What suits a nanobody to this Bacillus protein?

The target is a cytoplasmic protein from Bacillus, possibly one domain of it: MQTVIKKKVYHIIYTIISPLGEKYRPEEIQLYATSEEEAVQTIELEIRRRMGTKYQIEVTCLNIDLSKPCQMTLF
The starting nanobody, with both chains numbered sequentially: QVQLQESGGGLVQAGGSLRLSCAASGTISGYDWSGWYRQAPGKQREWVAGINSNGYIYYADFVKGRFTISRDNAKNTVFLQMNSLKPEDTAVYYCNRDRPFASDGDDPWGKGTQVTVSS

Here is the predicted structure of the unmutated complex.
């Protein structure tokens, strides 16, 4: 039997952090990924492409169950 | 395809103001980012300001309240109001529209508008 890795919809709340350490308003997004790590990396790459390589993110919520409220979580 | 046209650049003395415009035409569905970038001679292009489809606004640290990004959705136009201009703001300013998370081709850039700030 062979395991097939499938994409799932992730519900994510994250905050962009400037090079000076300032935090922006949290953003909420849904995105399609094969893993939690891929989902976070996708957002990181997009933020760095748009705003610059010194920008970082802090994920405060990540789940795949859209019926549940998102809780503040430190990663 | 989206086409972008920047305008509003020019020569201004330090402390002055300019208002840049970026008009978009063509298909804009699926684009969730509008950004302003600048490139001075001999330097890499750097991000200045951005606004997403939800209306959240972001500024690079060097802006320090001097610039304001805004948009007019009815006209598919994004603006950059630049106040308290300094000689180091001299650059070609570009606008960009972007789609989330990957695309099969490059997202469009405008051809730029020159801003020159004299001391």
Every structure and every effect on affinity described here is computed by a structure prediction model, not measured, and real binding may differ.

What happens if the starting design takes Y58->Q in CDR2 together with D98->E and F101->N in CDR3? Y58 lies against the target's I16, Y24, E27 and M51 and hydrogen-bonds to E27. D98 forms salt bridges with R49 and R50, while F101 rests on I29, L31, T42 and E46. The trio is expected to reduce affinity greatly, so the starting design remains the running best. The model cannot place this candidate with confidence, so there are no new contacts to read. A likely reason is that Q58 and N101 put polar side chains where aromatic rings had been packing.

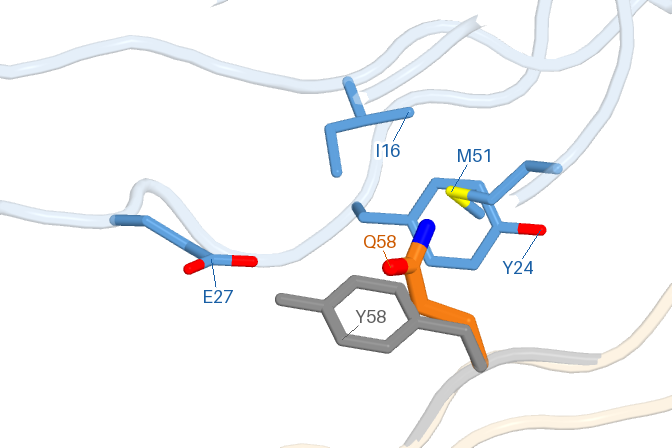
Close-up of Y58->Q laid onto the earlier design's pose, with the old side chain gray, the new one orange and the target's I16, Y24, E27 and M51 blue. The close-ups each come from a single predicted structure, whose polar contacts are dashed; the text follows the consensus of the predictions, so the two can differ.

Could a smaller residue serve at the same CDR2 position? This candidate pairs Y58->T with P100->S in CDR3. Y58 has the contacts just described, and P100 only grazes the target's E46 and R50. Affinity is again expected to fall sharply, and the running best stays put. The predicted pose is too uncertain to show what T58 or S100 does. Threonine is much smaller than tyrosine and has no ring, which probably costs packing, though the pair was not separated.

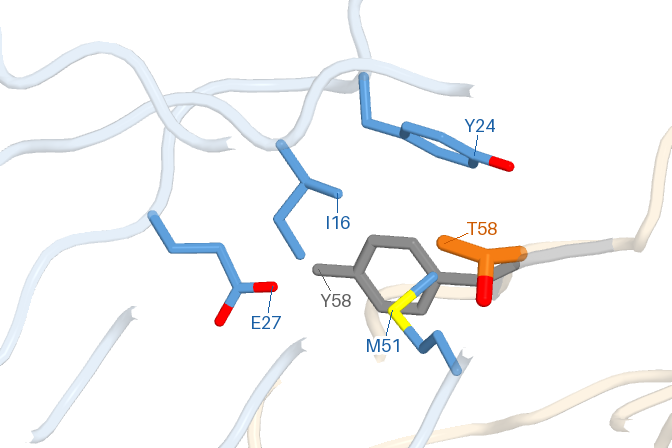
Close-up of Y58->T laid onto the earlier design's pose, with the target's I16, Y24, E27 and M51.

How about Y58->N, joined by R99->Q in CDR3? Besides Y58's packing and its bond to E27, this involves R99, whose backbone hydrogen-bonds to the target's R50. A large loss of affinity is predicted, and the running best does not change. Once more the pose is unreliable. Asparagine is small and polar, so it probably cannot replace the tyrosine's broad contact with I16, Y24 and M51. What Q99 contributes cannot be told from this pair.

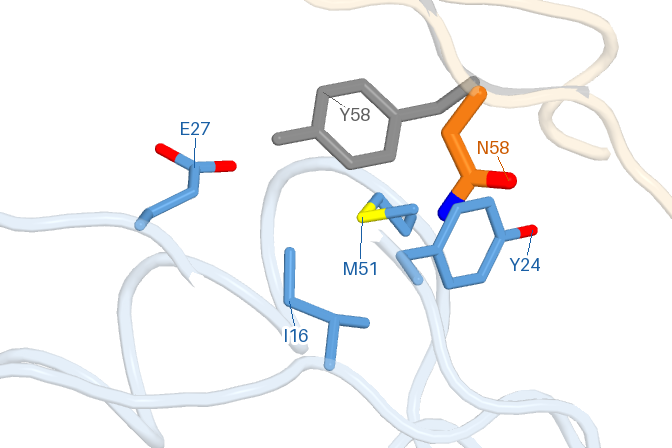
Close-up of Y58->N laid onto the earlier design's pose, with the target's I16, Y24, E27 and M51.

Does the binder need its charge at D32? D32->Y in CDR1 is tried with R99->K. D32 makes a salt bridge with the target's R50 but also sits near E46, which carries the same charge; R99 offers its backbone bond to R50. The candidate is expected to leave affinity about unchanged, and the running best is kept. Neither Y32 nor K99 holds a lasting contact with the target, and D98 loses its salt bridge with R50. Removing D32's charge may trade a lost attraction to R50 for less repulsion from E46.

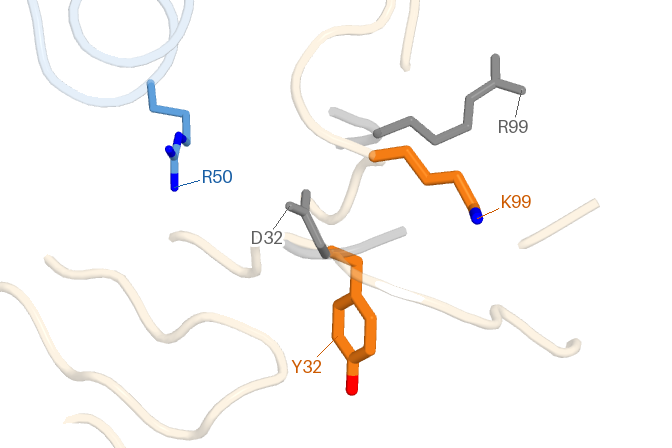
Close-up of D32->Y and R99->K, with the target's R50.

Can a positive charge replace the tryptophan in CDR1? The substitutions are W33->R and I57->N, the latter in CDR2. W33 lies against the target's R50 and M51, whereas I57 has no lasting contact. This pair is expected to reduce affinity greatly, leaving the running best in place. No trustworthy pose emerges. R33 gives up a large aromatic surface and brings a positive charge towards R50, which also carries one, and that is the likelier source of the trouble.

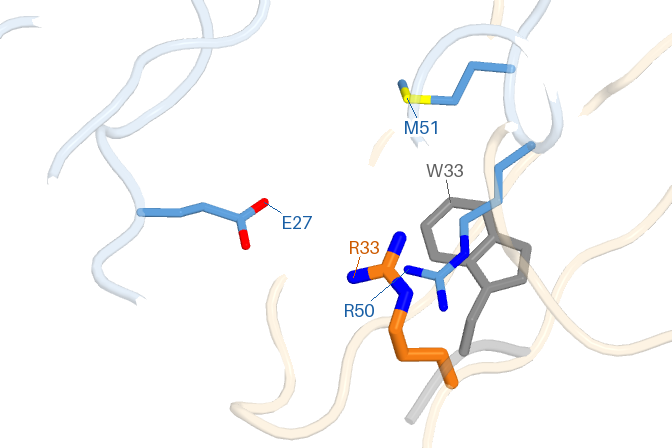
Close-up of W33->R laid onto the earlier design's pose, with the target's E27, R50 and M51.

Would an uncharged, hydrophobic side chain do better there? W33->M is combined with D98->Q. The tryptophan covers R50 and M51, and D98 bridges R49 and R50. The prediction is another steep drop in affinity, so the running best holds. The model is unsure of the pose, and no replacement contacts can be named. Methionine is hydrophobic but lacks tryptophan's wide aromatic surface, which may matter here. Q98 also removes a charge, and the pair leaves the two effects tangled.

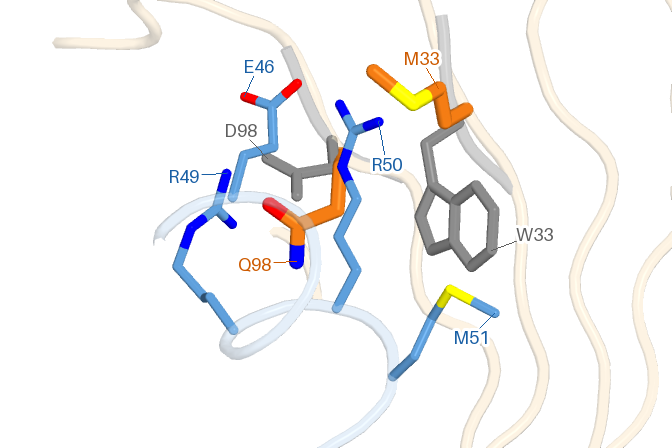
Close-up of W33->M and D98->Q laid onto the earlier design's pose, with the target's E46, R49, R50 and M51.

What if two CDR2 tyrosines change at once, as Y56->N and Y58->F? Y56 rests on the target's R25 and E27; Y58 packs on I16, Y24, E27 and M51 and bonds to E27. This candidate is expected to enhance affinity, and it becomes the running best. N56 now touches Y24 and R25, with hydrogen bonds to R25's backbone and to E27. F58 keeps I16, Y24 and M51 and adds the target's Y55. N54 gains bonds at R25 and P26, while Y59 and D61 lose some of theirs. Perhaps N56's polar group takes over the bond to E27 that phenylalanine cannot make, but the credit belongs to the pair.

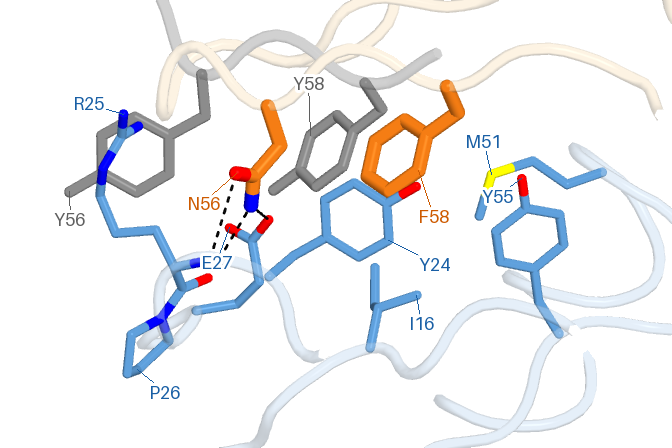
Close-up of Y56->N and Y58->F, with the target's I16, Y24, R25, P26, E27, M51 and Y55.

Can CDR2 carry more aromatic bulk? The next candidate adds G55->Y and Y59->W to the running best. The binder's G55 just brushes the target's R25, and the backbone of Y59 hydrogen-bonds to the target's Y55. Affinity is expected to be reduced, so neither substitution is carried forward. Yet the new tyrosine at binder position 55 gains a backbone bond to R25, and W59 keeps the bond Y59 had. The listed contacts therefore do not explain the loss.

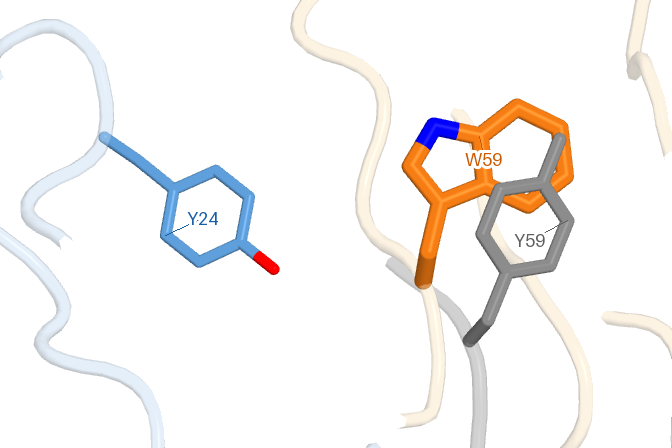
Close-up of Y59->W, with the target's Y24.

Does position 58 accept a charge? F58->K is tried alongside N54->Y. F58 packs on I16, Y24, M51 and Y55 of the target; N54 bonds through its backbone to R25 and through its side chain to P26's backbone. A large reduction in affinity is expected, and the running best stands. The pose is again not dependable. Lysine's charge is probably a poor match for the largely hydrophobic surroundings that F58 occupied, although Y54 may share the blame.

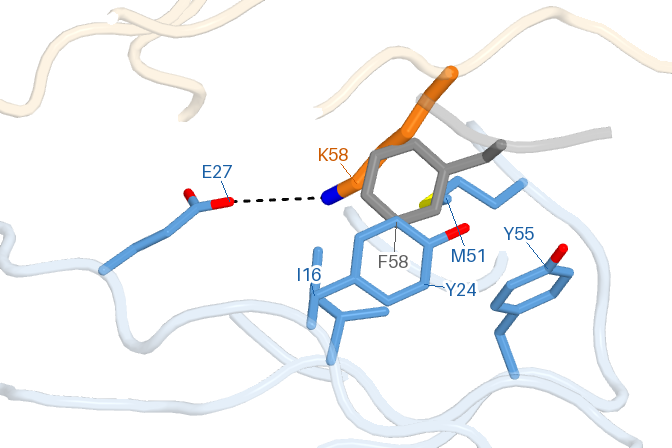
Close-up of F58->K, with the target's I16, Y24, E27, M51 and Y55.

What if tyrosines return at both 56 and 58, with P100->L added? N56 bonds to E27 and to R25's backbone, F58 has its hydrophobic neighbors, and P100 has only slight contact with I29, E46 and R50. The candidate, N56->Y with F58->Y and P100->L, is expected to reduce affinity, and the running best survives. Y56 lies against R25 and E27, Y58 recovers a bond to E27, and L100 packs on I29 and E46. N54 loses its bonds to R25 and P26. Giving up small, polar N56 may be part of the cost, but L100 clouds the comparison.

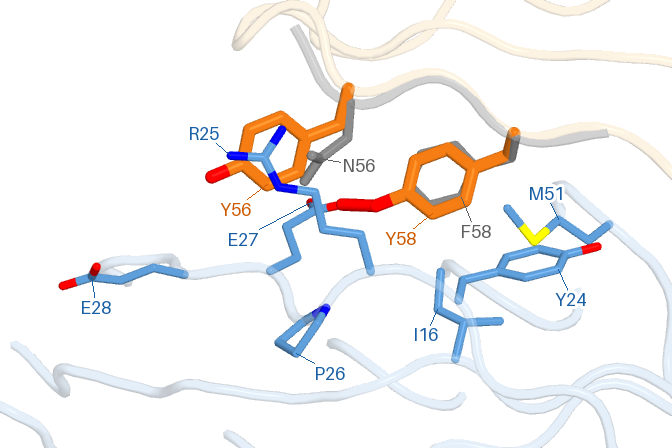
Close-up of F58->Y and N56->Y, the old binder laid onto the new pose, with the target's I16, Y24, R25, P26, E27, E28 and M51.

How much do the acids facing the target's arginines matter? D32->K, D98->F and R99->H arrive together. D32 bridges R50, D98 bridges both R49 and R50, and R99's backbone bonds to R50. Little or no change in affinity is predicted, so the running best is retained. K32 hardly meets R50, F98 lies against R49 and R50, and H99 makes its backbone bond to R49 instead. F98's aromatic packing on the arginines may partly make up for the lost charge pairs.

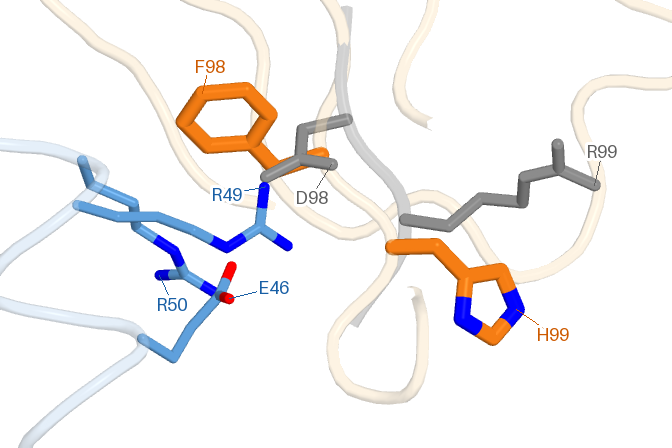
Close-up of D98->F and R99->H, with the target's E46, R49 and R50.

Could tryptophan simply move one place along CDR1? D32->W and W33->H test something close to that. D32 has its salt bridge with R50, and W33 covers R50 and M51. Affinity is expected to fall heavily, and the running best is unchanged. The model offers no reliable pose. Histidine has a smaller, more polar ring than tryptophan, so it probably covers less of R50 and M51; W32's share remains unknown.

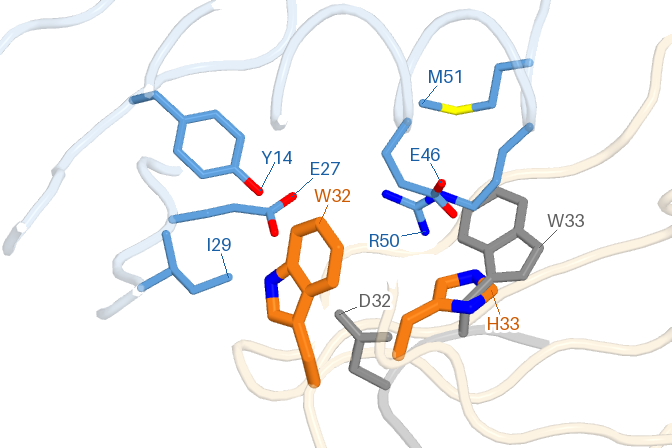
Close-up of D32->W and W33->H, with the target's Y14, E27, I29, E46, R50 and M51.

Is a longer acid useful at position 98? D98->E is paired with I28->V in CDR1. D98 bridges R49 and R50 and packs on R50, near E46 with its like charge; I28 has no lasting contact. The pair is expected to enhance affinity and becomes the running best. E98 keeps both salt bridges and its packing on R50, and V28 still does not touch the target. Glutamate preserves the negative charge that suits two arginines, but the contacts barely change, so the gain is only partly explained.

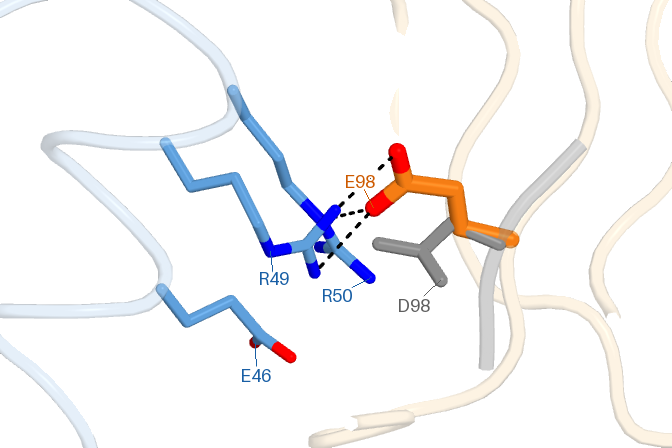
Close-up of D98->E, with the target's E46, R49 and R50.

What does a bulkier CDR2 tip do now? N54->Y, G55->I and Y59->W are made together. N54 bonds to R25 through its backbone and to E27 and P26's backbone through its side chain; G55 only skims R25, and Y59's backbone bonds to the target's Y55. The trio is expected to reduce affinity, so the running best is kept. Y54 packs on E27 and E28 and bonds to E28's backbone, while I55 and W59 behave much as their predecessors did. Elsewhere, Y37 loses its bond to R50's backbone. Losing N54's polar link to E27 may contribute.

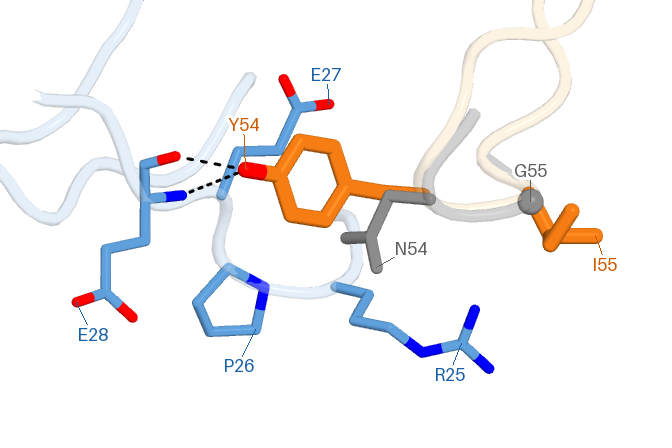
Close-up of N54->Y and G55->I, with the target's R25, P26, E27 and E28.

Do quieter CDR3 positions matter? This candidate carries A102->G and D107->S. A102 has slight contact with E46 and R49, and D107 has none that lasts. Affinity is expected to stay roughly level, and the running best does not move. G102 now skims L31 and T42, and S107 remains out of contact. F101 shifts, gaining I47 and R50 but losing L31. Since neither original side chain did much at the interface, a small effect is unsurprising.

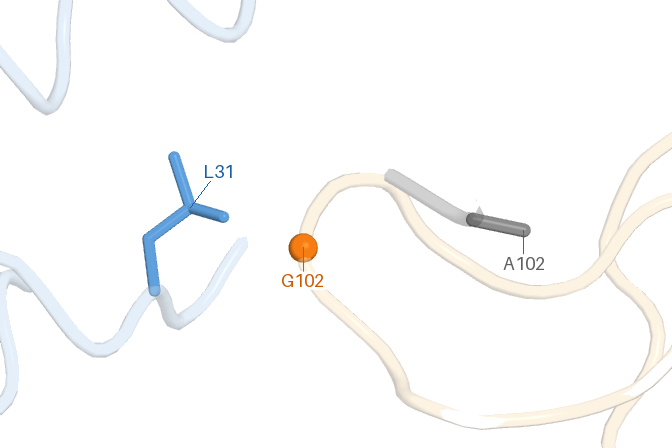
Close-up of A102->G, the old binder laid onto the new pose, with the target's L31.

Can position 58 lose its ring and stay hydrophobic? F58->L is combined with A102->G and D104->P in CDR3. F58 packs on I16, Y24 and M51, A102 has its slight contact, and D104 has none that lasts. The trio is expected to enhance affinity and becomes the running best. L58 still packs on Y24 and M51 but leaves I16. N54 gains a bond to E28's backbone, Y59 a backbone bond to Y24, and D61 a bond to S18, while N54 drops its links to R25 and P26. Leucine keeps the hydrophobic character, though the three substitutions are not separated.

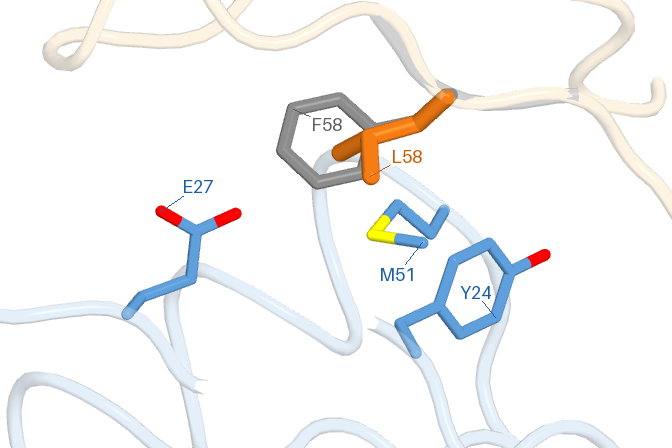
Close-up of F58->L, the old binder laid onto the new pose, with the target's Y24, E27 and M51.

Which design is the overall best? It is this one, carrying I28->V, Y56->N, Y58->L, D98->E, A102->G and D104->P relative to the start, and its predicted affinity is far better than the starting design's.
The final nanobody: QVQLQESGGGLVQAGGSLRLSCAASGTVSGYDWSGWYRQAPGKQREWVAGINSNGNILYADFVKGRFTISRDNAKNTVFLQMNSLKPEDTAVYYCNRERPFGSPGDDPWGKGTQVTVSS

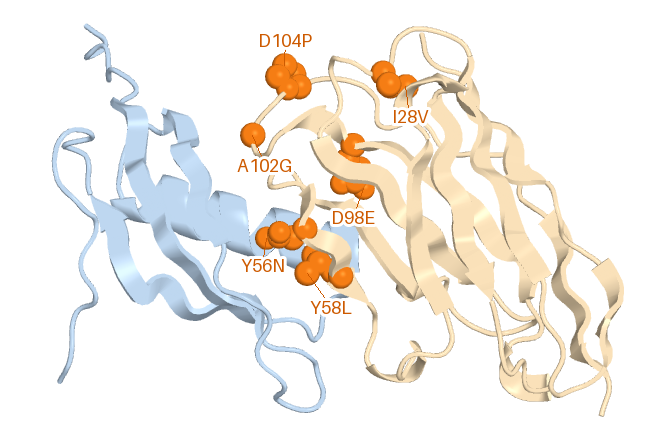
The whole final complex, with the target pale blue, the binder pale orange and the side chains that differ from the start as orange spheres.

What, then, does this target want from a binder? The predictions favor a hydrophobic side chain at binder position 58, beside the target's Y24 and M51. Leucine and phenylalanine appear in the improved designs, tyrosine is workable, and Q, T, N and K all appear in candidates with large predicted losses. They also favor keeping W33 against R50 and M51: R, M and H each came with a steep fall, though always alongside another substitution.

Around the target's E27, small polar residues look suitable. N52, N54 and N56 all hydrogen-bond to it in the final model, and both candidates with Y54 are predicted to be weaker. Bulk at 55 and tryptophan at 59 are best treated with caution, since they only appeared together.

Facing R49 and R50, an acid at 98 is favored, with glutamate in the final design. It is not strictly required, because F98 held level in one combination. D32 bridges R50, yet Y and K there also came out about even. F101 packs on I29, I43, E46, I47 and R50, and its one replacement, asparagine, was in a failing trio. Y37, W47 and D61 add framework contacts that were never tested by substitution. The parts played by G102 and P104 remain unresolved.